# Shaping a nanobody interface with acylphosphatase

The target is a bacterial acylphosphatase.

Target sequence: MVRFYFRFTGRVQGVGFRFFVAMNAERCHLTGWVKNMSDGSVTAEVQGTRVEIEKFLNLIQTGNRFVRVDEIEKEERPYEENEKRFHVRY

Starting nanobody, numbered sequentially like the target: EVQLVESGGGLVQPGGSLRLSCAASGFTFDRYYMSWVRQAPGKGLEWIGRIMLLDGTDYNPSLESLVTISRDNSKNTLYLQMNSLRAEDTATYYCAREPKFTPPYSLAGLDYWGQGTTVTVSS

Predicted complex (target, then binder):
Amino acid sequence: MVRFYFRFTGRVQGVGFRFFVAMNAERCHLTGWVKNMSDGSVTAEVQGTRVEIEKFLNLIQTGNRFVRVDEIEKEERPYEENEKRFHVRY
Amino acid sequence: EVQLVESGGGLVQPGGSLRLSCAASGFTFDRYYMSWVRQAPGKGLEWIGRIMLLDGTDYNPSLESLVTISRDNSKNTLYLQMNSLRAEDTATYYCAREPKFTPPYSLAGLDYWGQGTTVTVSS
């Protein structure tokens, strides 16, 4: 089990991206959070197996009609033992 | 400027092993999918596989038992380990960058390519 921080840039705000992230994280059995940032980026922390997080990133990089992810910054973070869900933060 | 430079090709005997390298510059290496592709003399391009954003790998099923893709992000270098080489593995081997996750075997998603390194498998 691992935890990653991500920063997504591109056309990622105002296009349903936080919902897109949350849906894919839940489908990949990940816990964590996603948040819009004032600079136009979206940040997240996700945790699960490395294989599940890789699958999640592949889904995010495929995008959809409205979402365009141009870059993903990533950083490994300490695992959170008590986290049971994925939430959208405001 | 994005640059990819393959090295490590040469002559190898059947049954032998070889490790190819791809030195990358001009971009943040660990933010991209990286692929290996080969072209045998007189044949089309054949996708070998890719390394993904968390270093998981995805291989052409016909080559999966023969190859291992890895990278060293501290050295901006992609590797292709090949084992049990046969004459049919004689080819020019290319590394290429994939900015997005594309469906399997799609070469159209590869935006920058190296010049290639030639591997000859012969007695």
């Amino acid at each position: 089990m691992v935890r990653f921080y991500f920063r997504f840039t591109g056309r990622v705000q105002g296009v349903g991206f936080r919902f897109f992230v949350a849906m894919n994280a839940e489908r990949c059995h990940l816990t964590g959070w996603v948040k819009n940032m004032s600079d136009g980026s979206v940040t997240a922390e996700v945790q699960g197996t490395r294989v599940e997080i890789e699958k999640f990133l592949n889904l995010i990089q495929t995008g959809n009609r409205f979402v365009r992810v141009d870059e993903i910054e990533k950083e490994e973070r300490p695992y959170e033992e008590n986290e049971k869900r994925f939430h959208v933060r405001y | 400027e994005v640059q990819l430079v393959e090295s490590g090709g040469g002559l190898v005997q059947p049954g032998g092993s070889l490790r190819l390298s791809c030195a990358a510059s001009g971009f943040t290496f660990d933010r991209y999918y990286m692929s290996w592709v080969r072209q045998a003399p007189g044949k089309g391009l054949e996708w070998i596989g890719r390394i993904m954003l968390l270093d998981g790998t995805d291989y052409n099923p016909s080559l999966e038992s023969l190859v291992t893709i890895s990278r060293d992000n501290s050295k901006n270098t992609l590797y292709l380990q090949m084992n049990s080489l046969r004459a049919e593995d004689t080819a020019t081997y290319y590394c290429a960058r994939e900015p997005k996750f594309t469906p399997p075997y799609s070469l159209a998603g590869l935006d920058y390519w190296g010049q290639g390194t030639t591997v000859t498998v012969s007695s």

All structures and changes in binding described here are computed predictions, not measurements.

## The binder loops facing the target's helix and strand

What happens when the starting nanobody, the first template, receives D30Y, Y33F, P99E and F101L?

Predicted binding is much weaker. In the template, binder D30 forms a salt bridge with target K74, while binder Y33 hydrogen-bonds to target N58. The replacements remove the charge of the first and the hydroxyl of the second, which plausibly costs both links. The design has no reliable modelled placement, so its contacts are unknown.

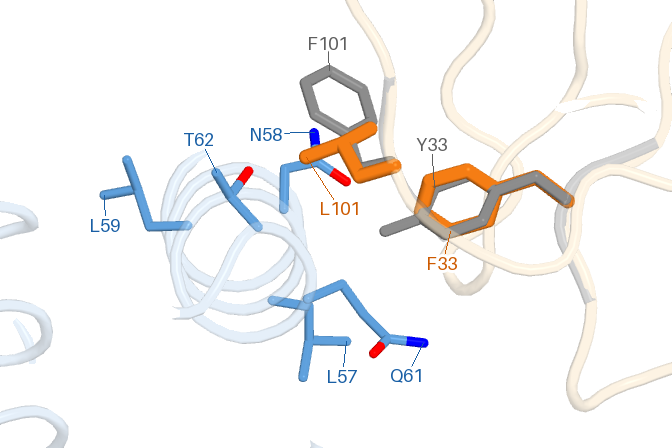
F101L and Y33F are overlaid on the template's pose near target N58 and Q61, with old side chains gray, new ones orange and target residues blue. The close-ups each come from a single predicted structure, whose polar contacts are dashed; the text counts only contacts that most of the models share.

How does the template respond to Y33W, M52D, L54I and P99E?

The modelled interface deteriorates sharply. Binder L54 normally nestles among target F4, I53, E54, L57 and K74, and binder M52 rests on target E54. Aspartate at 52 may be repelled by that glutamate, and isoleucine, branched nearer the backbone, may fit the leucine's site poorly. No dependable complex is available to check either idea.

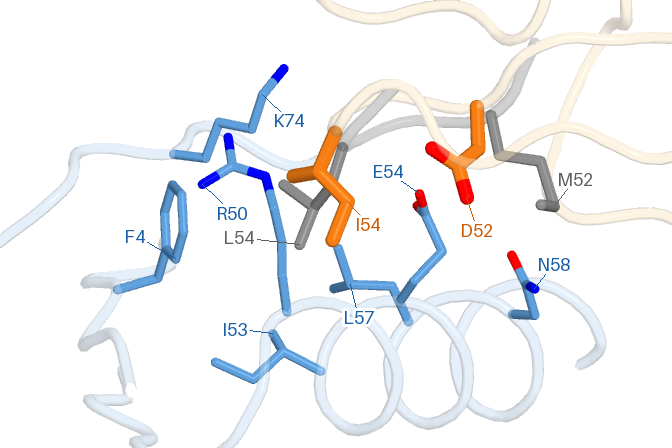
L54I and M52D are laid onto the template's pose beside target F4, I53, E54 and L57.

What do R31Y, Y33Q, P99L and F101Y do together?

Predicted affinity falls steeply, and the binder's position becomes uncertain. Binder R31 pairs with target E71 in the template, a salt bridge that neutral tyrosine cannot make. Binder Y33, P99 and F101 together cover target N58 and Q61, so the damage could arise at either patch.

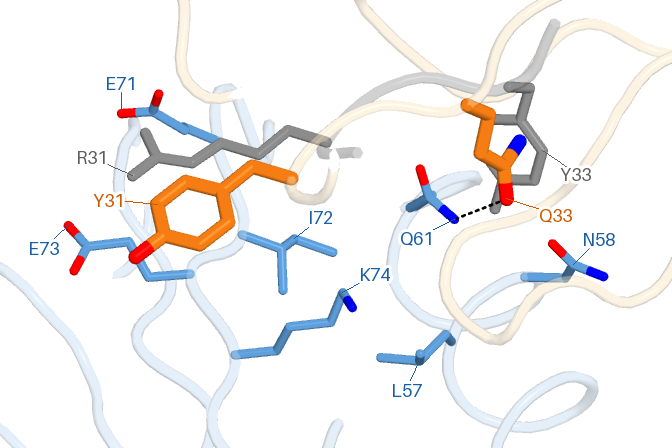
R31Y and Y33Q are shown with target N58, Q61, E71 and E73.

Where do D30S, R31F, L53F and F101L lead?

They are predicted to destabilize the complex greatly. Binder positions 30 and 31 give up the charges that pair with target K74 and E71. Binder L53, which lies against target L57, becomes a bulkier ring that may crowd the helix, although the new geometry is too uncertain to tell.

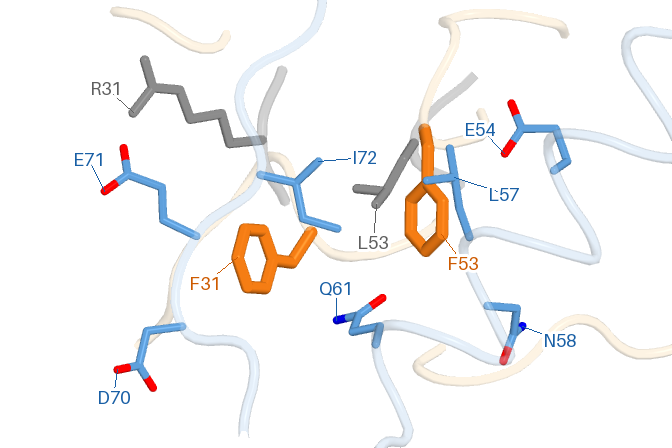
L53F and R31F appear near target E54, L57, E71 and I72.

How does a design with D30E, Y33N, D55F and F101Y fare?

The modelled interaction gets far weaker, with no trustworthy arrangement of the two proteins. Binder D55 meets target E54 through a backbone hydrogen bond, to which phenylalanine offers no obvious help. Asparagine at binder position 33 may also be too short to reach target N58 as tyrosine does.

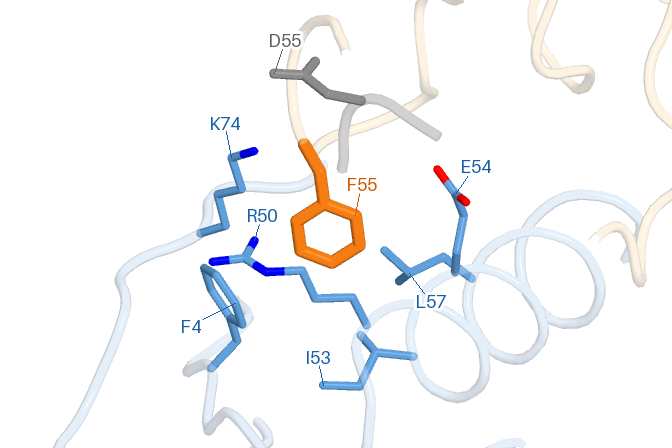
D55F is drawn with target R50, I53, E54 and L57.

## The edges near target V51, Q61 and E71

What follows from R31N, Y32K, G56I and F101P?

Predicted binding is stronger, and this design becomes the template. Binder G56 offers only a backbone hydrogen bond to target E54, whereas I56 lies against target R50, V51 and E54. Adding a nonpolar side chain beside that valine is a plausible gain, though no replacement is tested alone.

Binder N31 hydrogen-bonds to target E71 in place of the arginine's salt bridge, and K32 grazes the same glutamate, where Y32 has no lasting contact. Binder position 101 shifts its packing from target N58 to Q61, while binder Y33 and P99 lose their contacts with that glutamine.

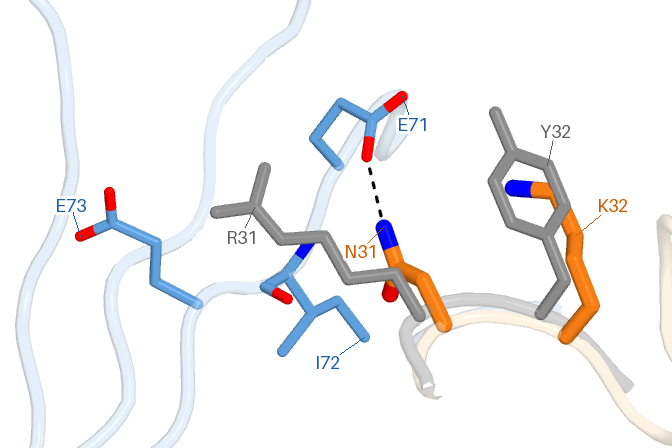
R31N and Y32K are shown opposite target E71, I72 and E73.

What is the effect of D30S, N31R, K32Y and I56E on this template?

Predicted affinity falls a long way. Binder S30 keeps the backbone hydrogen bond to target K74 but loses the salt bridge. Binder R31 regains its contacts with target E71 and E73, while Y32 makes no steady contact. Binder E56 still lies against target R50, V51 and E54, even adding a backbone hydrogen bond to the last. With so much contact retained, the cost may be electrostatic: a lost ion pair at 30, and an acid placed beside target E54.

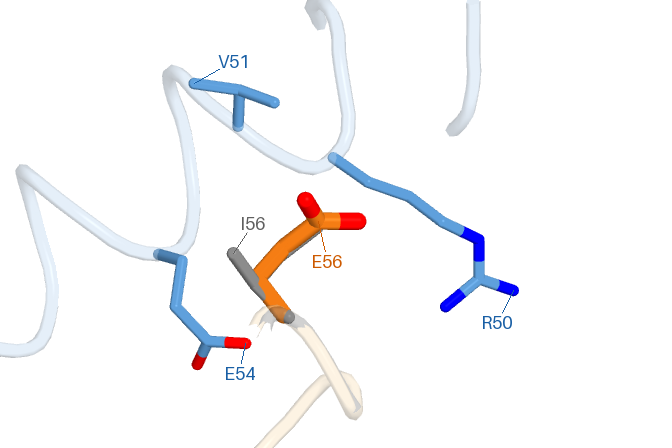
I56E is shown against target R50, V51 and E54.

How do N31Y, Y33F, L53G and D55G affect the complex?

They are predicted to destabilize it severely, and no clear binding geometry emerges. In the template, binder N31 and Y33 hydrogen-bond to target E71 and N58, and binder L53 covers target L57 and Q61. Glycine removes that leucine's side chain, and two new glycines may make CDR2, the second binding loop, too flexible.

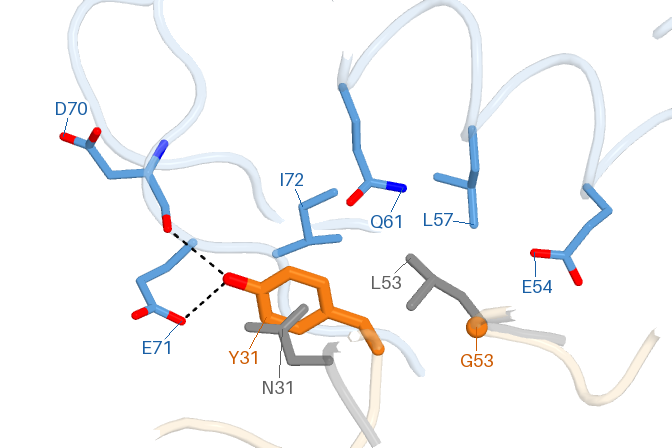
N31Y and L53G appear with target L57, Q61 and E71.

What comes of Y33T, L53H, D55H and P101Y?

Predicted binding is far weaker. Threonine probably cannot span the distance from binder position 33 to target N58, and histidine at 53 brings a polar ring to where leucine meets target L57. Binder D55 only brushes target E54, while binder P101 rests on target Q61. What their successors touch cannot be modelled reliably.

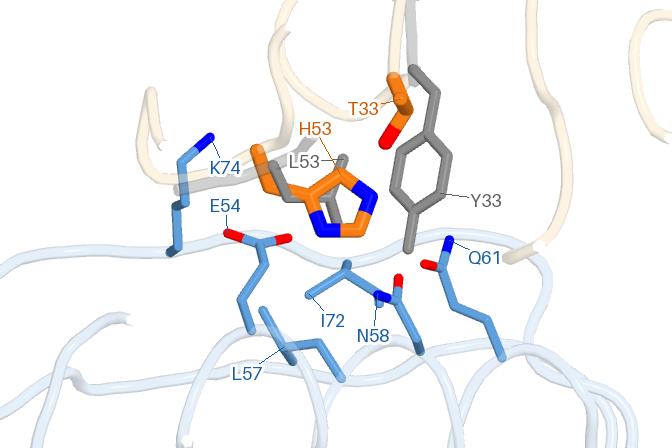
L53H and Y33T are drawn near target L57, N58 and Q61.

## The helix face around target E54 and N58

What happens with D30E, M52Q, E98D and L107V?

The modelled interface improves, and all four replacements pass into the template. Binder Q52 keeps the methionine's packing against target E54 and adds a hydrogen bond to target N58, suggesting that an amide suits this polar face. Binder E30 holds target K74 through a backbone hydrogen bond, without the earlier salt bridge. Binder positions 98 and 107 have no steady target contact before or after.

Neighbouring contacts shift too, so the credit is hard to assign. Binder K32 gains a salt bridge with target E71, Y33 a hydrogen bond to target Q61, and L53 packing against target I72. Binder N31 loses its bond to target E71, and L54 its packing against target L57 and K74.

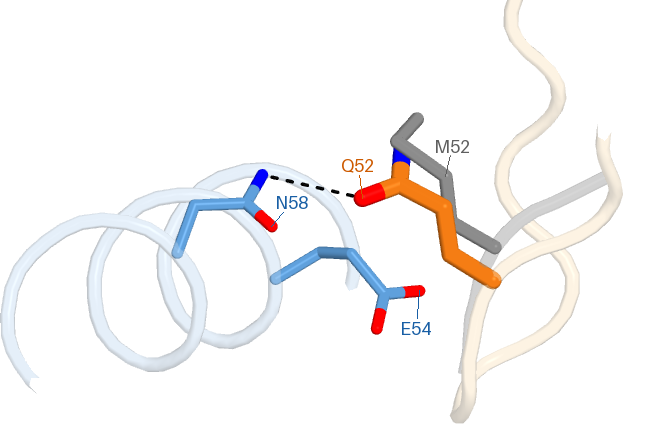
M52Q is shown beside target E54 and N58.

How does this template take K32R, Y33I, Q52L and I56L?

The modelled interaction gets much weaker. Binder R32 preserves the salt bridge with target E71, but I33 only skims target Q61, and L52 touches target E54 without bonding to target N58. Binder L56 and L54 both lose target R50. Regained contacts, from binder L54 to target L57 and binder D55 to target E54, do not compensate. A reasonable inference is that hydrocarbon side chains serve the target's two amides less well than hydrogen-bonding ones.

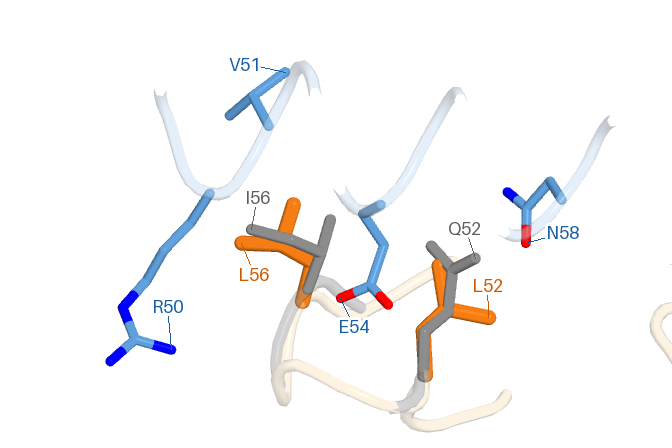
I56L and Q52L appear with target R50, V51, E54 and N58.

What results from E30R, I56G, K100E and P101E?

Predicted affinity falls sharply, and the binder cannot be placed with confidence. Glycine strips away the binder side chain that covers target R50 and V51, and glutamate displaces the proline lying on target N58 and Q61. Arginine at binder position 30 may also be repelled by target K74.

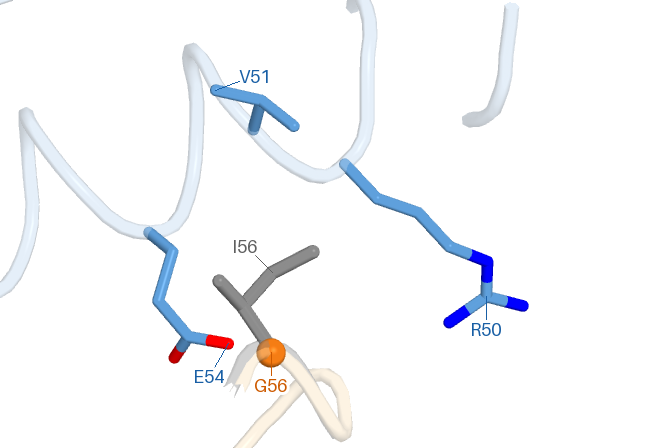
I56G is overlaid on the template's pose near target R50, V51 and E54.

## The pocket beside target F4 and I53

How does a design carrying N31Y, Y33T, L54E and D55R compare with the template?

Its predicted binding is much weaker. Binder L54 sits among target F4, R50, I53 and E54, so glutamate there would put a charge into a largely nonpolar site next to another acid. Threonine may also forfeit binder Y33's hydrogen bond to target Q61. Both explanations rest on the old contacts, since the new ones are unresolved.

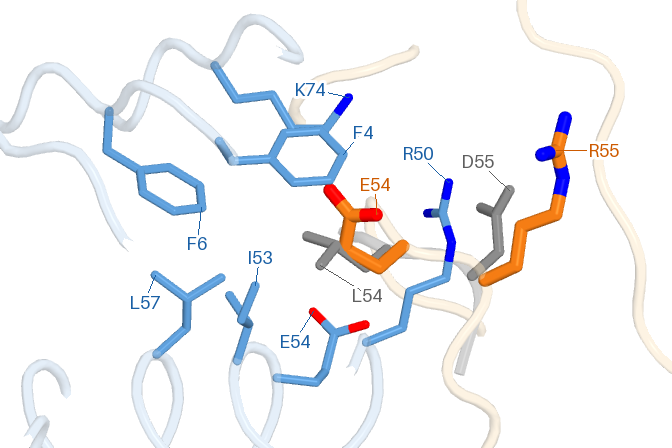
L54E and D55R are laid onto the template's pose near target F4, R50, I53 and E54.

What about N31R, Y33N, L54V and K100D?

The modelled interface deteriorates greatly, leaving no credible docking position. Valine keeps binder position 54 nonpolar but is shorter than leucine and may not reach target F4 and I53. The binder residues contacting target I72 and Q61 change as well, so valine's share of the loss is unknown.

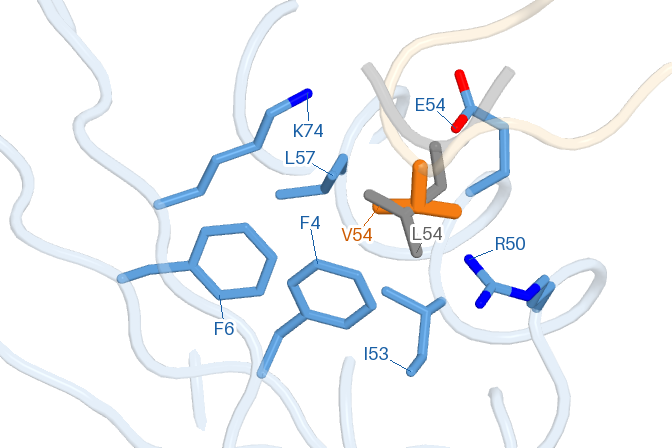
L54V is shown with target F4, F6, I53 and L57.

## CDR3 and the neighbouring loops

What do E30S, K32Y, P101Y and P104G bring?

They are predicted to destabilize the complex markedly. Binder Y32 hardly reaches target E71, making the loss of the lysine's salt bridge a likely contributor. Binder S30 retains the backbone bond to target K74. Binder Y101 still lies on target N58 but trades packing against target Q61 for a backbone hydrogen bond. Neither residue at binder position 104 steadily touches the target.

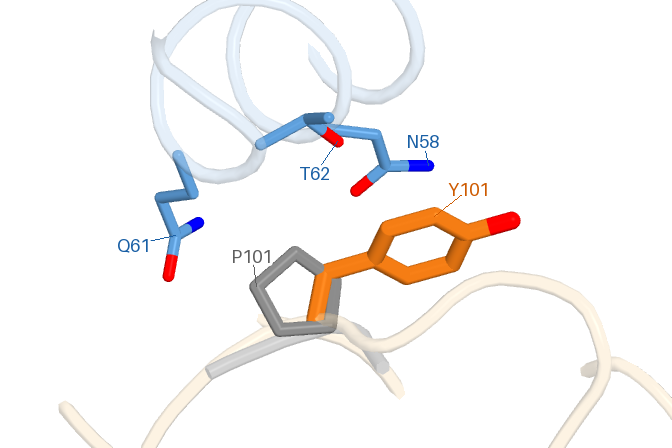
P101Y appears beside target N58, Q61 and T62.

How do P104G, Y105G, A108E and G109D, all in CDR3, change the design?

Predicted affinity rises, and the four replacements join the template. None of these binder positions has a steady target contact before or after, so the contacts do not explain the gain. An indirect effect of loop flexibility or charge is possible.

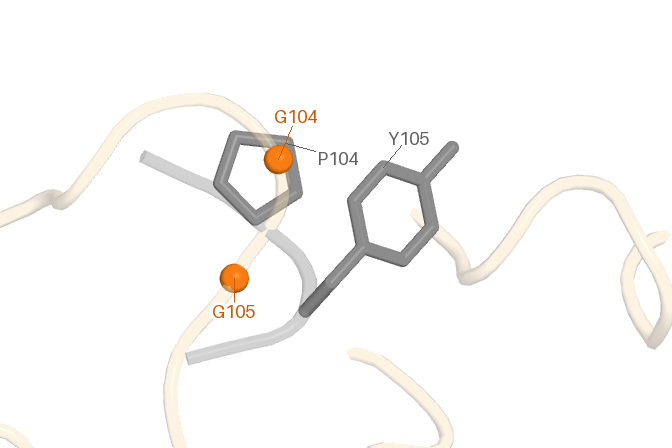
P104G and Y105G are shown, with no target residue close enough to be drawn.

What is the outcome of E30S, Q52G, D58N and P101L?

The modelled interaction gets far weaker. Binder G52 loses the hydrogen bond to target N58 and most of the contact with target E54, while binder L101 keeps target N58 but leaves target Q61. Thinner coverage of the helix probably outweighs a new hydrogen bond from binder Y33 to target E54. Binder S30 keeps its backbone bond to target K74, and binder position 58 remains outside the interface.

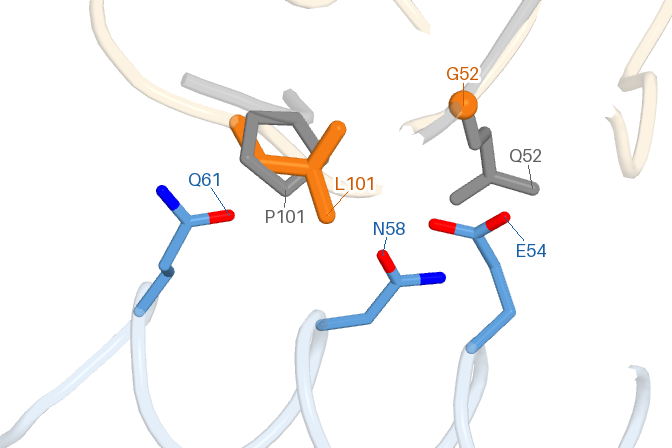
P101L and Q52G are drawn with target E54, N58 and Q61.

How does the template fare with E30S, K32Y, I56P and P101Y?

Predicted binding is much weaker. Binder S30 now scarcely meets target K74, and Y32 loses the salt bridge with target E71. Binder P56 still touches target E54 but loses target R50 and V51, along with the backbone hydrogen bond, as might be expected of a residue lacking a backbone NH. Binder Y101 lies against target N58 and T62, leaving target Q61.

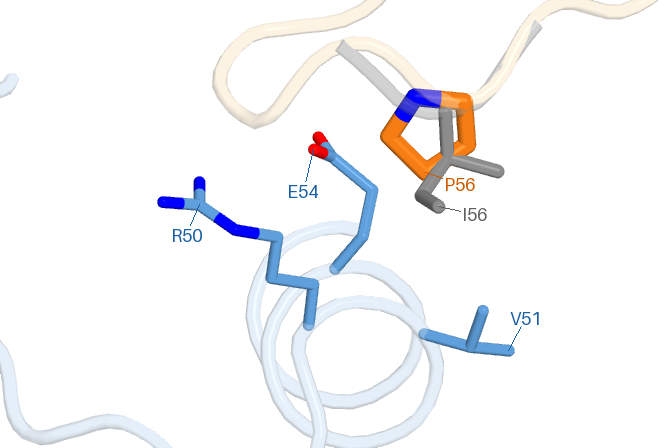
I56P is shown near target R50, V51 and E54.

## The interface as a whole

The best design overall carries D30E, R31N, Y32K, M52Q, G56I, E98D, F101P, P104G, Y105G, L107V, A108E and G109D. Its predicted binding is far stronger than that of the starting nanobody, and its interface is modelled with confidence.

Its sequence: EVQLVESGGGLVQPGGSLRLSCAASGFTFENKYMSWVRQAPGKGLEWIGRIQLLDITDYNPSLESLVTISRDNSKNTLYLQMNSLRAEDTATYYCARDPKPTPGGSVEDLDYWGQGTTVTVSS

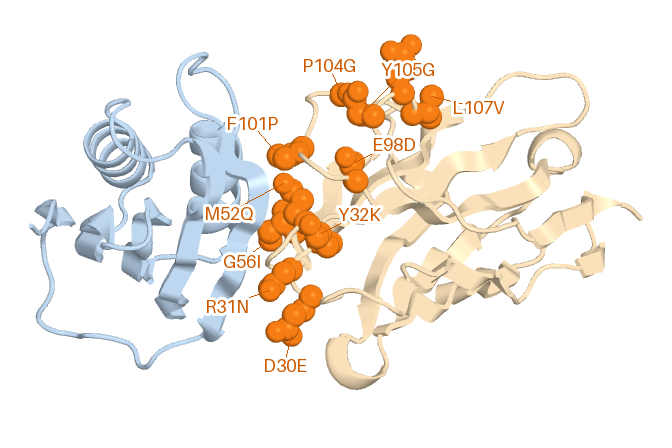
The whole complex is shown with the target pale blue, the binder pale orange and the side chains that differ from the start as orange spheres.

The predictions favor a nonpolar core in binder CDR2. Leucine at 53 meets target L57, I72 and K74, leucine at 54 sits among target F4, F6, R50 and I53, and isoleucine at 56 covers target R50, V51 and E54. Binder residues 53 to 56 also hold target E54 through backbone hydrogen bonds, so the loop's shape probably matters alongside its side chains.

Around that core, they favor matched polar partners on the binder: glutamine at 52 for target N58, tyrosine at 33 for target Q61, and a positive side chain at 32 for target E71. A compact proline at 101 rests on target N58 and Q61. Binder position 30 stays acidic in every template, although its link to target K74 in the best design is a backbone hydrogen bond.

The predictions disfavor designs that put acids at binder positions 52, 54 or 56, shrink the CDR2 packing residues, place proline at 56, remove the charge of K32 or replace Y33. Because every design changes several residues at once, these preferences are inferred from combinations, and none is established for a single replacement.